Biochemist: The target is GX291_04550, a UPF0297 protein from Bacillota, and the starting design is a 91-residue minibinder.

Target: MSENLNNTMKYDGFQEQELSMSEVIRIVYRALKERGYEPENQIVGYILSGDPTYITSHNDARKLVRQVERDDLLAAILKSYIENEKIAE

Starting binder: SSPVREFMIPIQALLFPVAAKNPEKMRKFSRLLDRHLELKRRRASDEELRRLAEEMLEEIEPPESVLEEILERASAEPSRAVVERVRRRRQ

In silico complex, binder last:
Amino acid sequence: MSENLNNTMKYDGFQEQELSMSEVIRIVYRALKERGYEPENQIVGYILSGDPTYITSHNDARKLVRQVERDDLLAAILKSYIENEKIAE
Amino acid sequence: SSPVREFMIPIQALLFPVAAKNPEKMRKFSRLLDRHLELKRRRASDEELRRLAEEMLEEIEPPESVLEEILERASAEPSRAVVERVRRRRQ
Repeated sequence: MSENLNNTMKYDGFQEQELSMSEVIRIVYRALKERGYEPENQIVGYILSGDPTYITSHNDARKLVRQVERDDLLAAILKSYIENEKIAE
Repeated sequence: SSPVREFMIPIQALLFPVAAKNPEKMRKFSRLLDRHLELKRRRASDEELRRLAEEMLEEIEPPESVLEEILERASAEPSRAVVERVRRRRQ
């Protein structure tokens, strides 16, 4: 580690501003719940339709979902479920 | 997002229940999801994503009714062609 490499160069493919998909879902879920929605219904609706109005603007949740691709979000959700349930060896 | 990325949504959503019925298919599906995420990290081409979609359909071997539902949700000709190629190979 050299003395002046504390900038973002060491992290070019991995930046602080990129939230994990797990963090995105957690923030979005809570925002929807606080606004009285059923979060699962709204998140599925968004993923299937691409219509960001499924996601409340509360806590910037809508802005957050627009920063990620829906297919990547879905893949991450499914992967997390498969891993947590130990479905695949 | 590109038309092929839109196509990956129904692929993943409709293949998951099929894979969930069979541990071997679920292991294949899990590996294919890893490849999807890796292709995103590499900013892979639409062609690479279409090949992945085709591979997912081949490996998971969904019933014809599921292929028809995926085809209904395909919005672009290259994506529809993927499904039609898989259907032809089953004949």

Where do they meet?

Structural biologist: At a mostly helical site. The target offers a charged patch of Glu69, Arg70, Asp71 and Asp72, a hydrophobic stretch including Leu74, Ala75, Leu78 and Ile82, and a positive charge at Lys79. The binder's first two helices lie against it. Every structure and outcome here is computed, not measured.

Biochemist: If I introduce E6D and A13H, does predicted binding go down?

Structural biologist: Yes, it drops. Binder Glu6 forms a salt bridge with target Arg70, and Ala13 grazes target Leu74. The variant has no reliable pose; aspartate's shorter reach or histidine's bulk could be responsible.

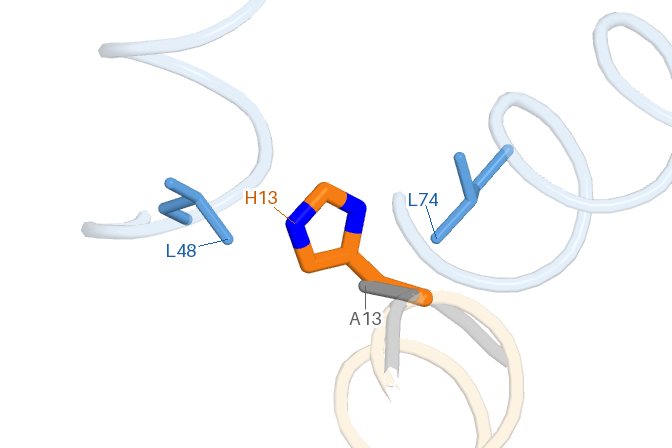
A13H near target Leu48 and Leu74, overlaid on the earlier pose, with the old side chain gray, the new one orange and target residues blue. Throughout, dashed lines are the polar contacts of just the one model drawn; the text goes by what most predictions agree on, which may be fewer bonds.

Biochemist: How would predicted binding shift with I9F and Q12F?

Structural biologist: It would likely weaken. In helix 1, Ile9 packs against target Ile47, Arg70 and Asp71, while Gln12 hydrogen-bonds to the backbone of Asp71 and Ala75. Two rings may be too bulky, though the new placement is uncertain.

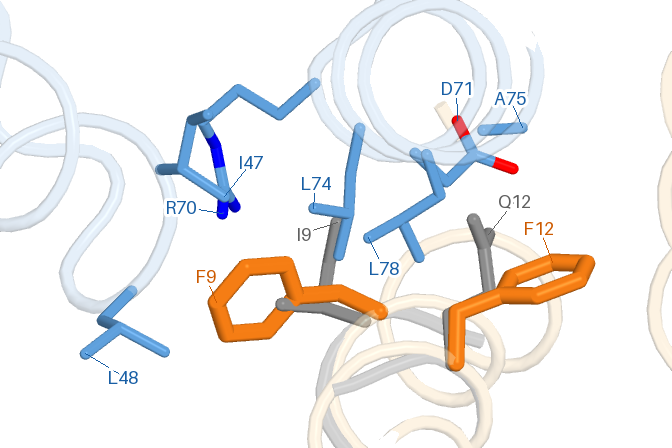
I9F and Q12F overlaid on the earlier pose, near target Ile47, Asp71 and Leu74.

Biochemist: Is the I9Y and L33V variant expected to bind more tightly or more loosely?

Structural biologist: More loosely, with no dependable pose. Tyrosine may crowd the space Ile9 fills, or valine may fall short of target Ala75 and Leu78, which Leu33 reaches from helix 2.

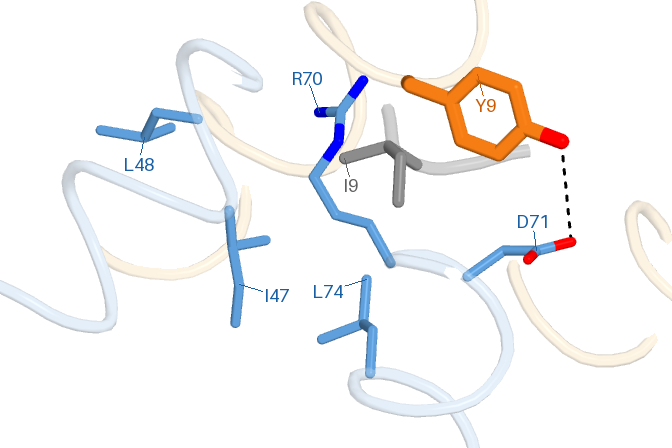
I9Y with target Ile47, Arg70 and Asp71.

Biochemist: Classify the predicted effect of L33K: enhancing, neutral or detrimental?

Structural biologist: Detrimental. The model cannot place this variant confidently. Lysine probably suits the hydrophobic Ala75 and Leu78 poorly, and it brings a positive charge near target Lys79.

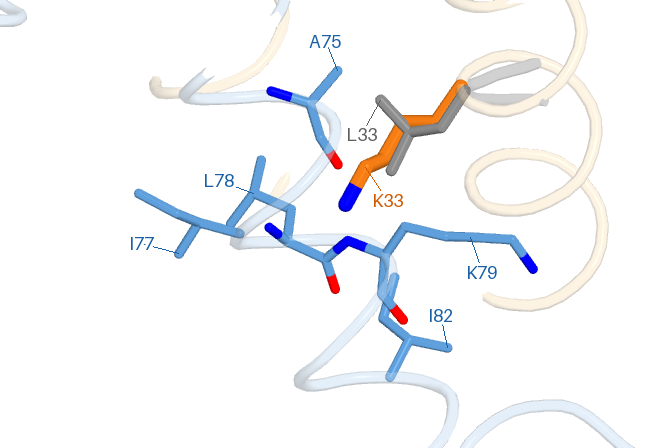
L33K overlaid on the earlier pose, near target Ala75, Leu78 and Lys79.

Biochemist: If I introduce E6R, does modelled binding fall?

Structural biologist: No, it rises, and this becomes the current lead. The salt bridge to target Arg70 disappears and Arg6 only brushes it, so the local contacts don't explain the gain. Elsewhere, binder Leu37 picks up packing on target Ala76, and binder Lys40 on target Met21, which may contribute.

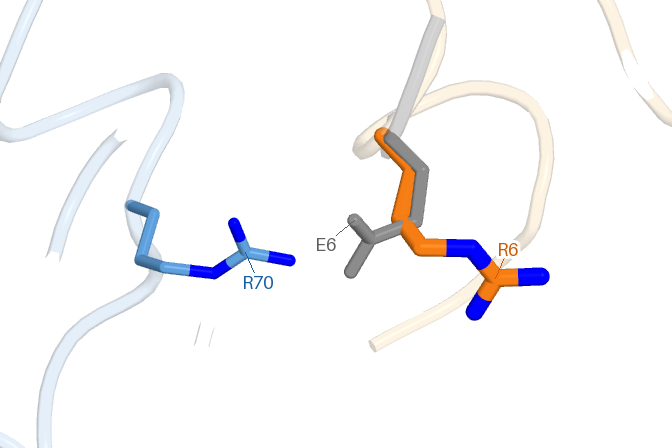
E6R beside target Arg70.

Biochemist: How would the current lead's predicted binding shift with S1Y and F29L?

Structural biologist: It would likely weaken sharply, leaving no trustworthy pose. Ser1, at the binder's tip, only skims target Glu69 and Arg70, while Phe29 in helix 2 rests on target Leu78 and Ile82. Losing that ring is a plausible cause, but the added tyrosine could also matter.

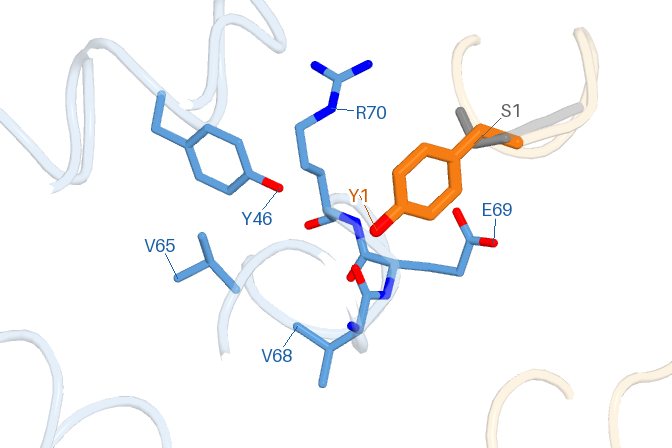
S1Y overlaid on the earlier pose, near target Tyr46, Glu69 and Arg70.

Biochemist: Would I9A with L33R bind more tightly or more loosely in the model?

Structural biologist: Far more loosely, and the pose is unresolved. Alanine removes most of the side chain lying against target Arg70 and Asp71. Arginine puts a charge where leucine meets target Ala75, Leu78 and Lys79. Either could hurt.

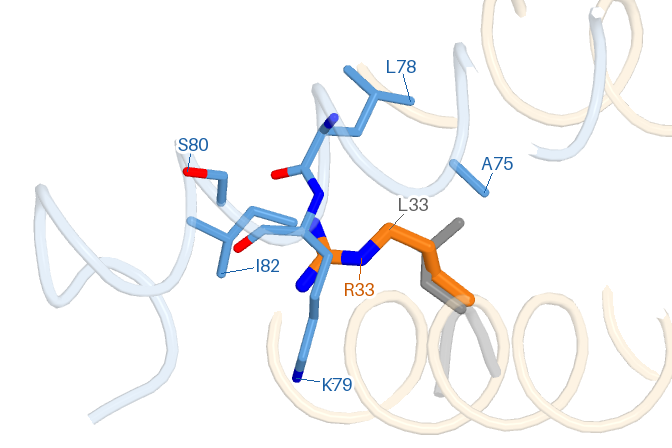
L33R overlaid on the earlier pose, near target Ala75, Leu78 and Lys79.

Biochemist: Is M26Q predicted to be enhancing, neutral or detrimental?

Structural biologist: Strongly detrimental. Met26, in helix 2, nestles against target Ile82, Ile87 and Ala88. Glutamine is similar in size but polar, and yields no convincing pose, suggesting that this patch needs a hydrophobic partner.

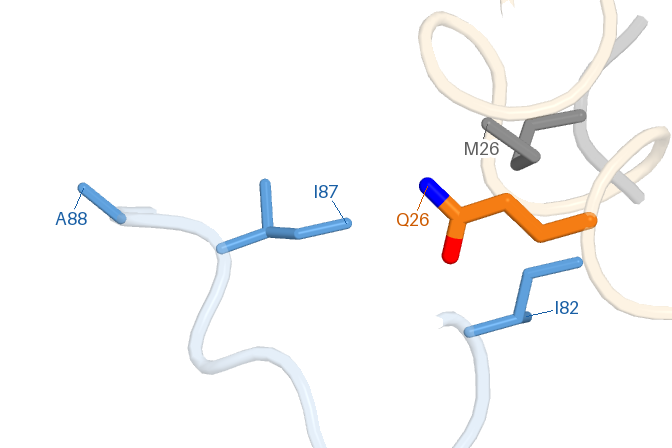
M26Q with target Ile82, Ile87 and Ala88.

Biochemist: If I make Q12M and H36R, does computed binding go down?

Structural biologist: No, it goes up greatly, and both mutations enter the current lead. Met12 gives up glutamine's backbone hydrogen bonds and packs against target Asp71, Leu74 and Ala75. In helix 2, His36 hydrogen-bonds to target Asp71 and Asp72, whereas Arg36 forms salt bridges with them. Both seem good chemical matches, but this trial cannot divide the credit. The gain comes despite binder Met8 losing its packing on Asp71, and Leu33 on Ala75 and Leu78.

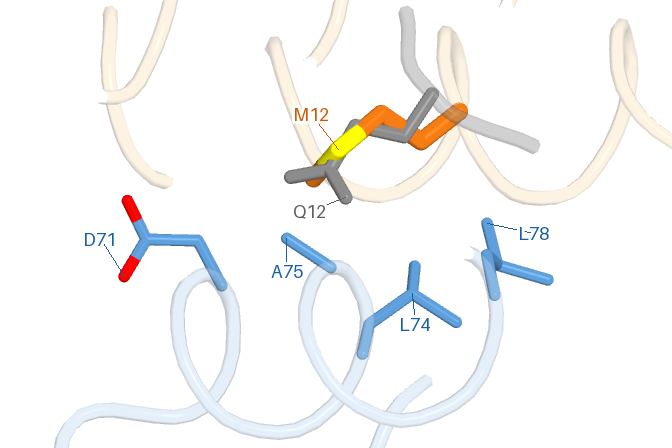
Q12M with target Asp71, Leu74, Ala75 and Leu78.

Biochemist: How would predicted affinity respond to R6H and R36E?

Structural biologist: It would likely weaken. His6, like Arg6, hardly meets the target. Glu36 loses the salt bridges and sets a negative charge beside target Asp71, the likelier cause, even though binder Leu33 regains packing on Leu78.

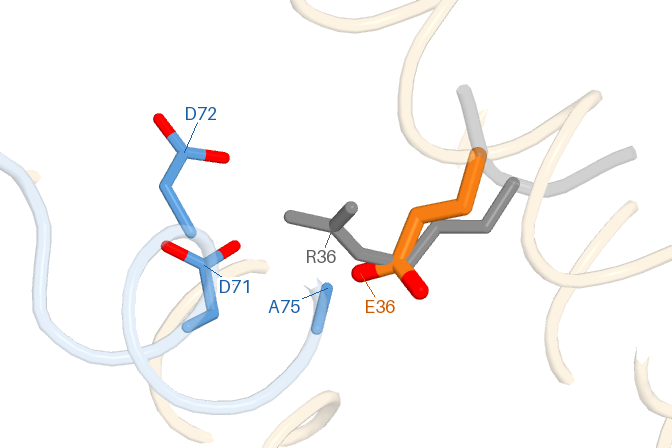
R36E with target Asp71 and Asp72.

Biochemist: Is S30E expected to bind more tightly or more loosely than the current lead?

Structural biologist: Neither; it binds about as well in the model, so the lead stands. Ser30, in helix 2, hydrogen-bonds to target Lys79. Glutamate makes a salt bridge there and packs on Lys79 and Ile82, but approaches target Glu83, so attraction and repulsion may cancel.

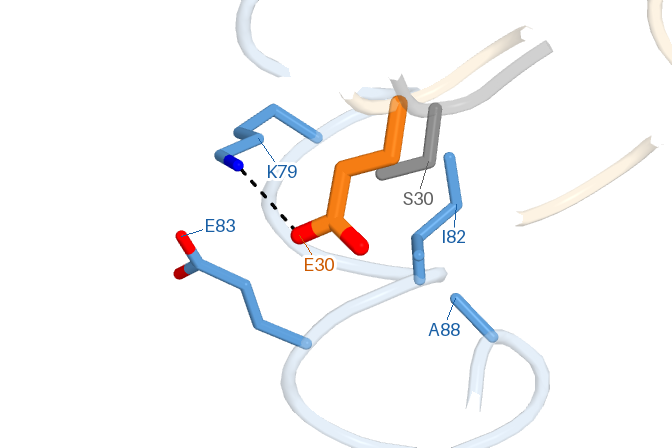
S30E with target Lys79, Ile82 and Glu83.

Biochemist: How would you classify the predicted effect of R27V with L33I?

Structural biologist: Detrimental. In helix 2, Arg27 leans on target Ala88, which the shorter valine only grazes. Leu33 now touches the target lightly, and isoleucine loses even that contact with Leu78 and Ile82. Thinner packing at either position could account for it.

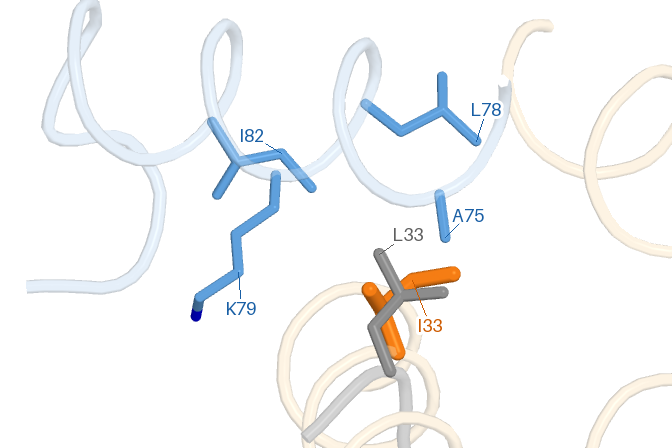
L33I with target Ala75, Leu78, Lys79 and Ile82.

Biochemist: If I introduce R36K, does predicted binding drop?

Structural biologist: No, it holds steady, and the lead keeps arginine. Lysine preserves the salt bridges to target Asp71 and Asp72, suggesting that positive charge is what counts. Binder Lys40 loses its bridge to Asp72, while Leu33 and Asp34 gain packing.

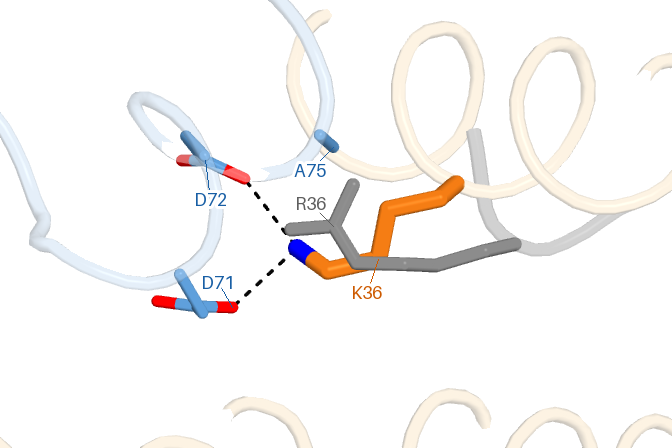
R36K with target Asp71 and Asp72.

Biochemist: How would modelled binding shift with M26F and K40H?

Structural biologist: It would likely weaken. Phe26 still covers target Ile82 and Ile87, but binder Phe29 loses its hold on Ile82, perhaps through crowding. In helix 2, His40 offers target Asp72 a hydrogen bond in place of lysine's salt bridge. Either could outweigh Arg36's new hydrogen bond to the Asp71 backbone.

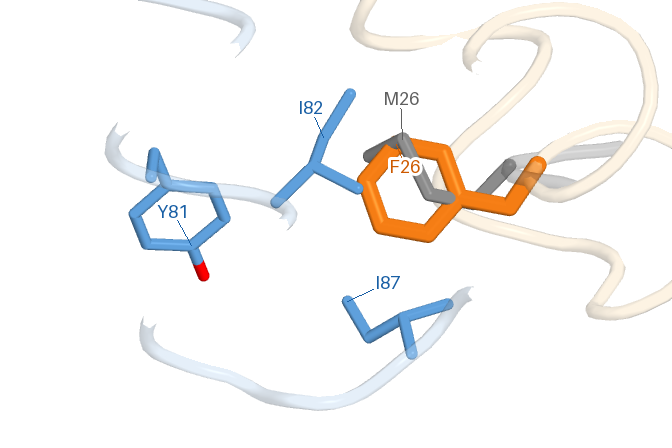
M26F with target Tyr81, Ile82 and Ile87.

Biochemist: Would R5G with I11V be expected to bind more tightly or more loosely?

Structural biologist: More tightly, so both join the current lead. In helix 1, Gly5 gives up arginine's packing and its salt bridges to target Asp71 and Asp72, and neither residue at position 11 makes steady target contact. Meanwhile, binder Arg36 gains a hydrogen bond to the Asp71 backbone, and Lys40 gains a salt bridge to Asp71 while losing packing on Asp72. Removing Arg5 may ease competition for the aspartates, but I11V could contribute too.

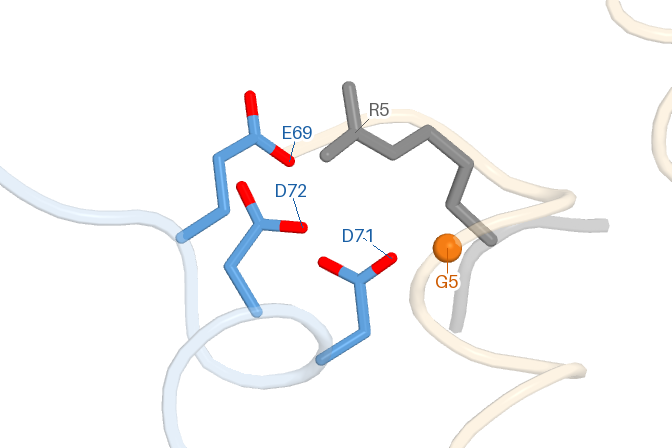
R5G with target Glu69, Asp71 and Asp72.

Biochemist: Is F29E enhancing, neutral or detrimental in the predictions?

Structural biologist: Severely detrimental. Phenylalanine packs against target Leu78 and Ile82, but glutamate finds no lasting contact. The binder shifts, and its Ser30 loses a backbone hydrogen bond to target Lys79. The ring appears to be a hydrophobic anchor that a charge cannot replace.

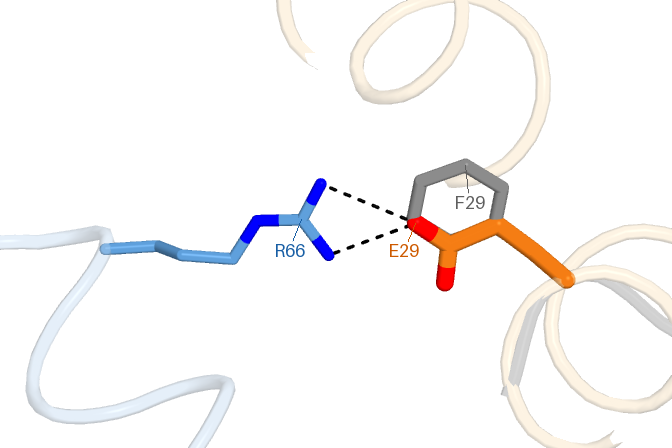
F29E near target Arg66, with the old binder overlaid on the new pose.

Biochemist: If I make R6S and I9L, does computed binding go down?

Structural biologist: Yes, it drops. Ser6 remains at the fringe of target Arg70. Leu9 keeps isoleucine's contacts and adds target Ile47 and Leu74, while binder Ser30 loses packing on Ile82. The contacts give no clear explanation.

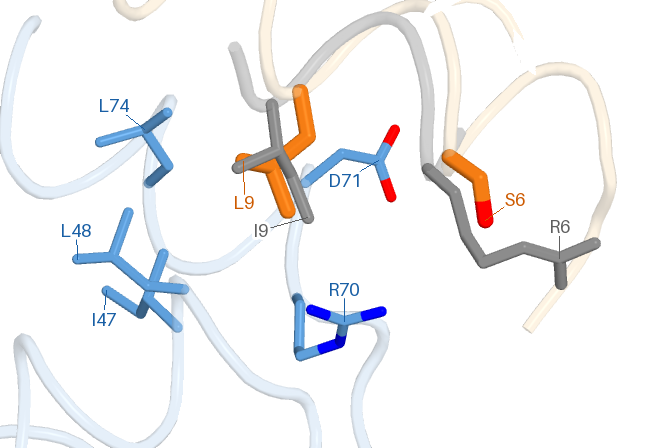
I9L and R6S with target Ile47, Arg70, Asp71 and Leu74.

Biochemist: How would predicted binding shift with I9V and R51A?

Structural biologist: It would probably not shift, and the lead is unchanged. Valine, branched like isoleucine, stays against target Arg70 and Asp71 and also meets Ile47. Binder position 51, in helix 3, has no steady target contact either way.

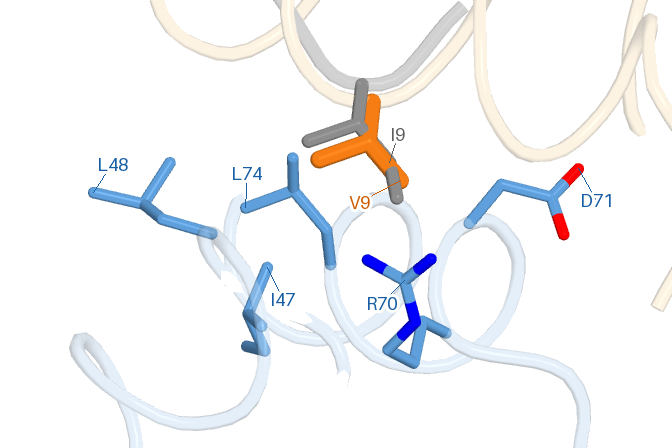
I9V with target Ile47, Arg70 and Asp71.

Biochemist: Does the model have S30A with K40R binding more tightly or more loosely?

Structural biologist: More loosely. Ala30 keeps packing on target Ile82 but loses the hydrogen bonds to Lys79. Arg40 bridges to target Asp72 but not Asp71, which lysine also reaches. Either loss could be responsible.

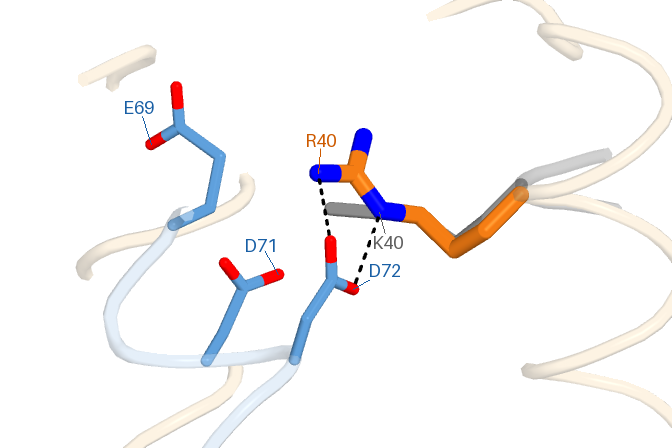
K40R with target Glu69, Asp71 and Asp72.

Biochemist: Which design is best overall?

Structural biologist: The one carrying R5G, E6R, I11V, Q12M and H36R. Its interface is confidently modelled, and it is predicted to bind far better than the start.

Final binder: SSPVGRFMIPVMALLFPVAAKNPEKMRKFSRLLDRRLELKRRRASDEELRRLAEEMLEEIEPPESVLEEILERASAEPSRAVVERVRRRRQ

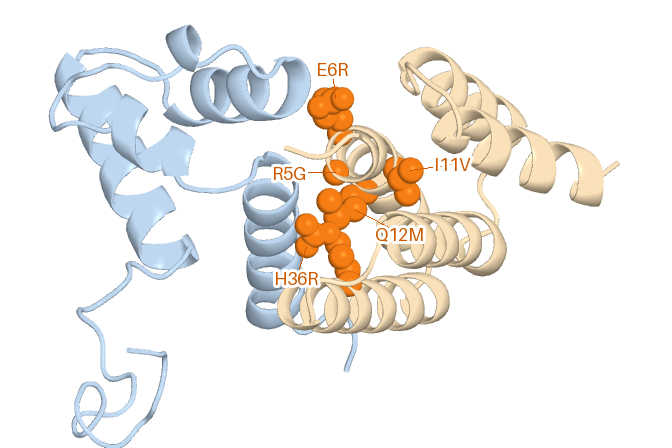
The final complex, with the target pale blue, the binder pale orange and side chains that differ from the start as orange spheres.

Biochemist: What does this target want from a binder?

Structural biologist: The predictions favor hydrophobic side chains over the target's stretch from Leu74 to Ile87: the binder's Met12, Met26 and Phe29, along with the untested Phe16, and leucine kept at 33. Binder position 9 suits a compact, branched residue, isoleucine or valine.

Facing target Asp71 and Asp72, they favor arginine or lysine at binder position 36 and lysine at 40, while the salt bridges from position 5 appear dispensable. Target Lys79 is met by a hydrogen bond from binder Ser30 and a salt bridge from Asp34. Arginine beats glutamate at binder position 6, for unclear reasons.

They argue against a polar residue at binder position 26, a negative charge at 29 and a positive one at 33. Rings at 9 and an acid at 36 also look unfavorable, though those appear only alongside other mutations.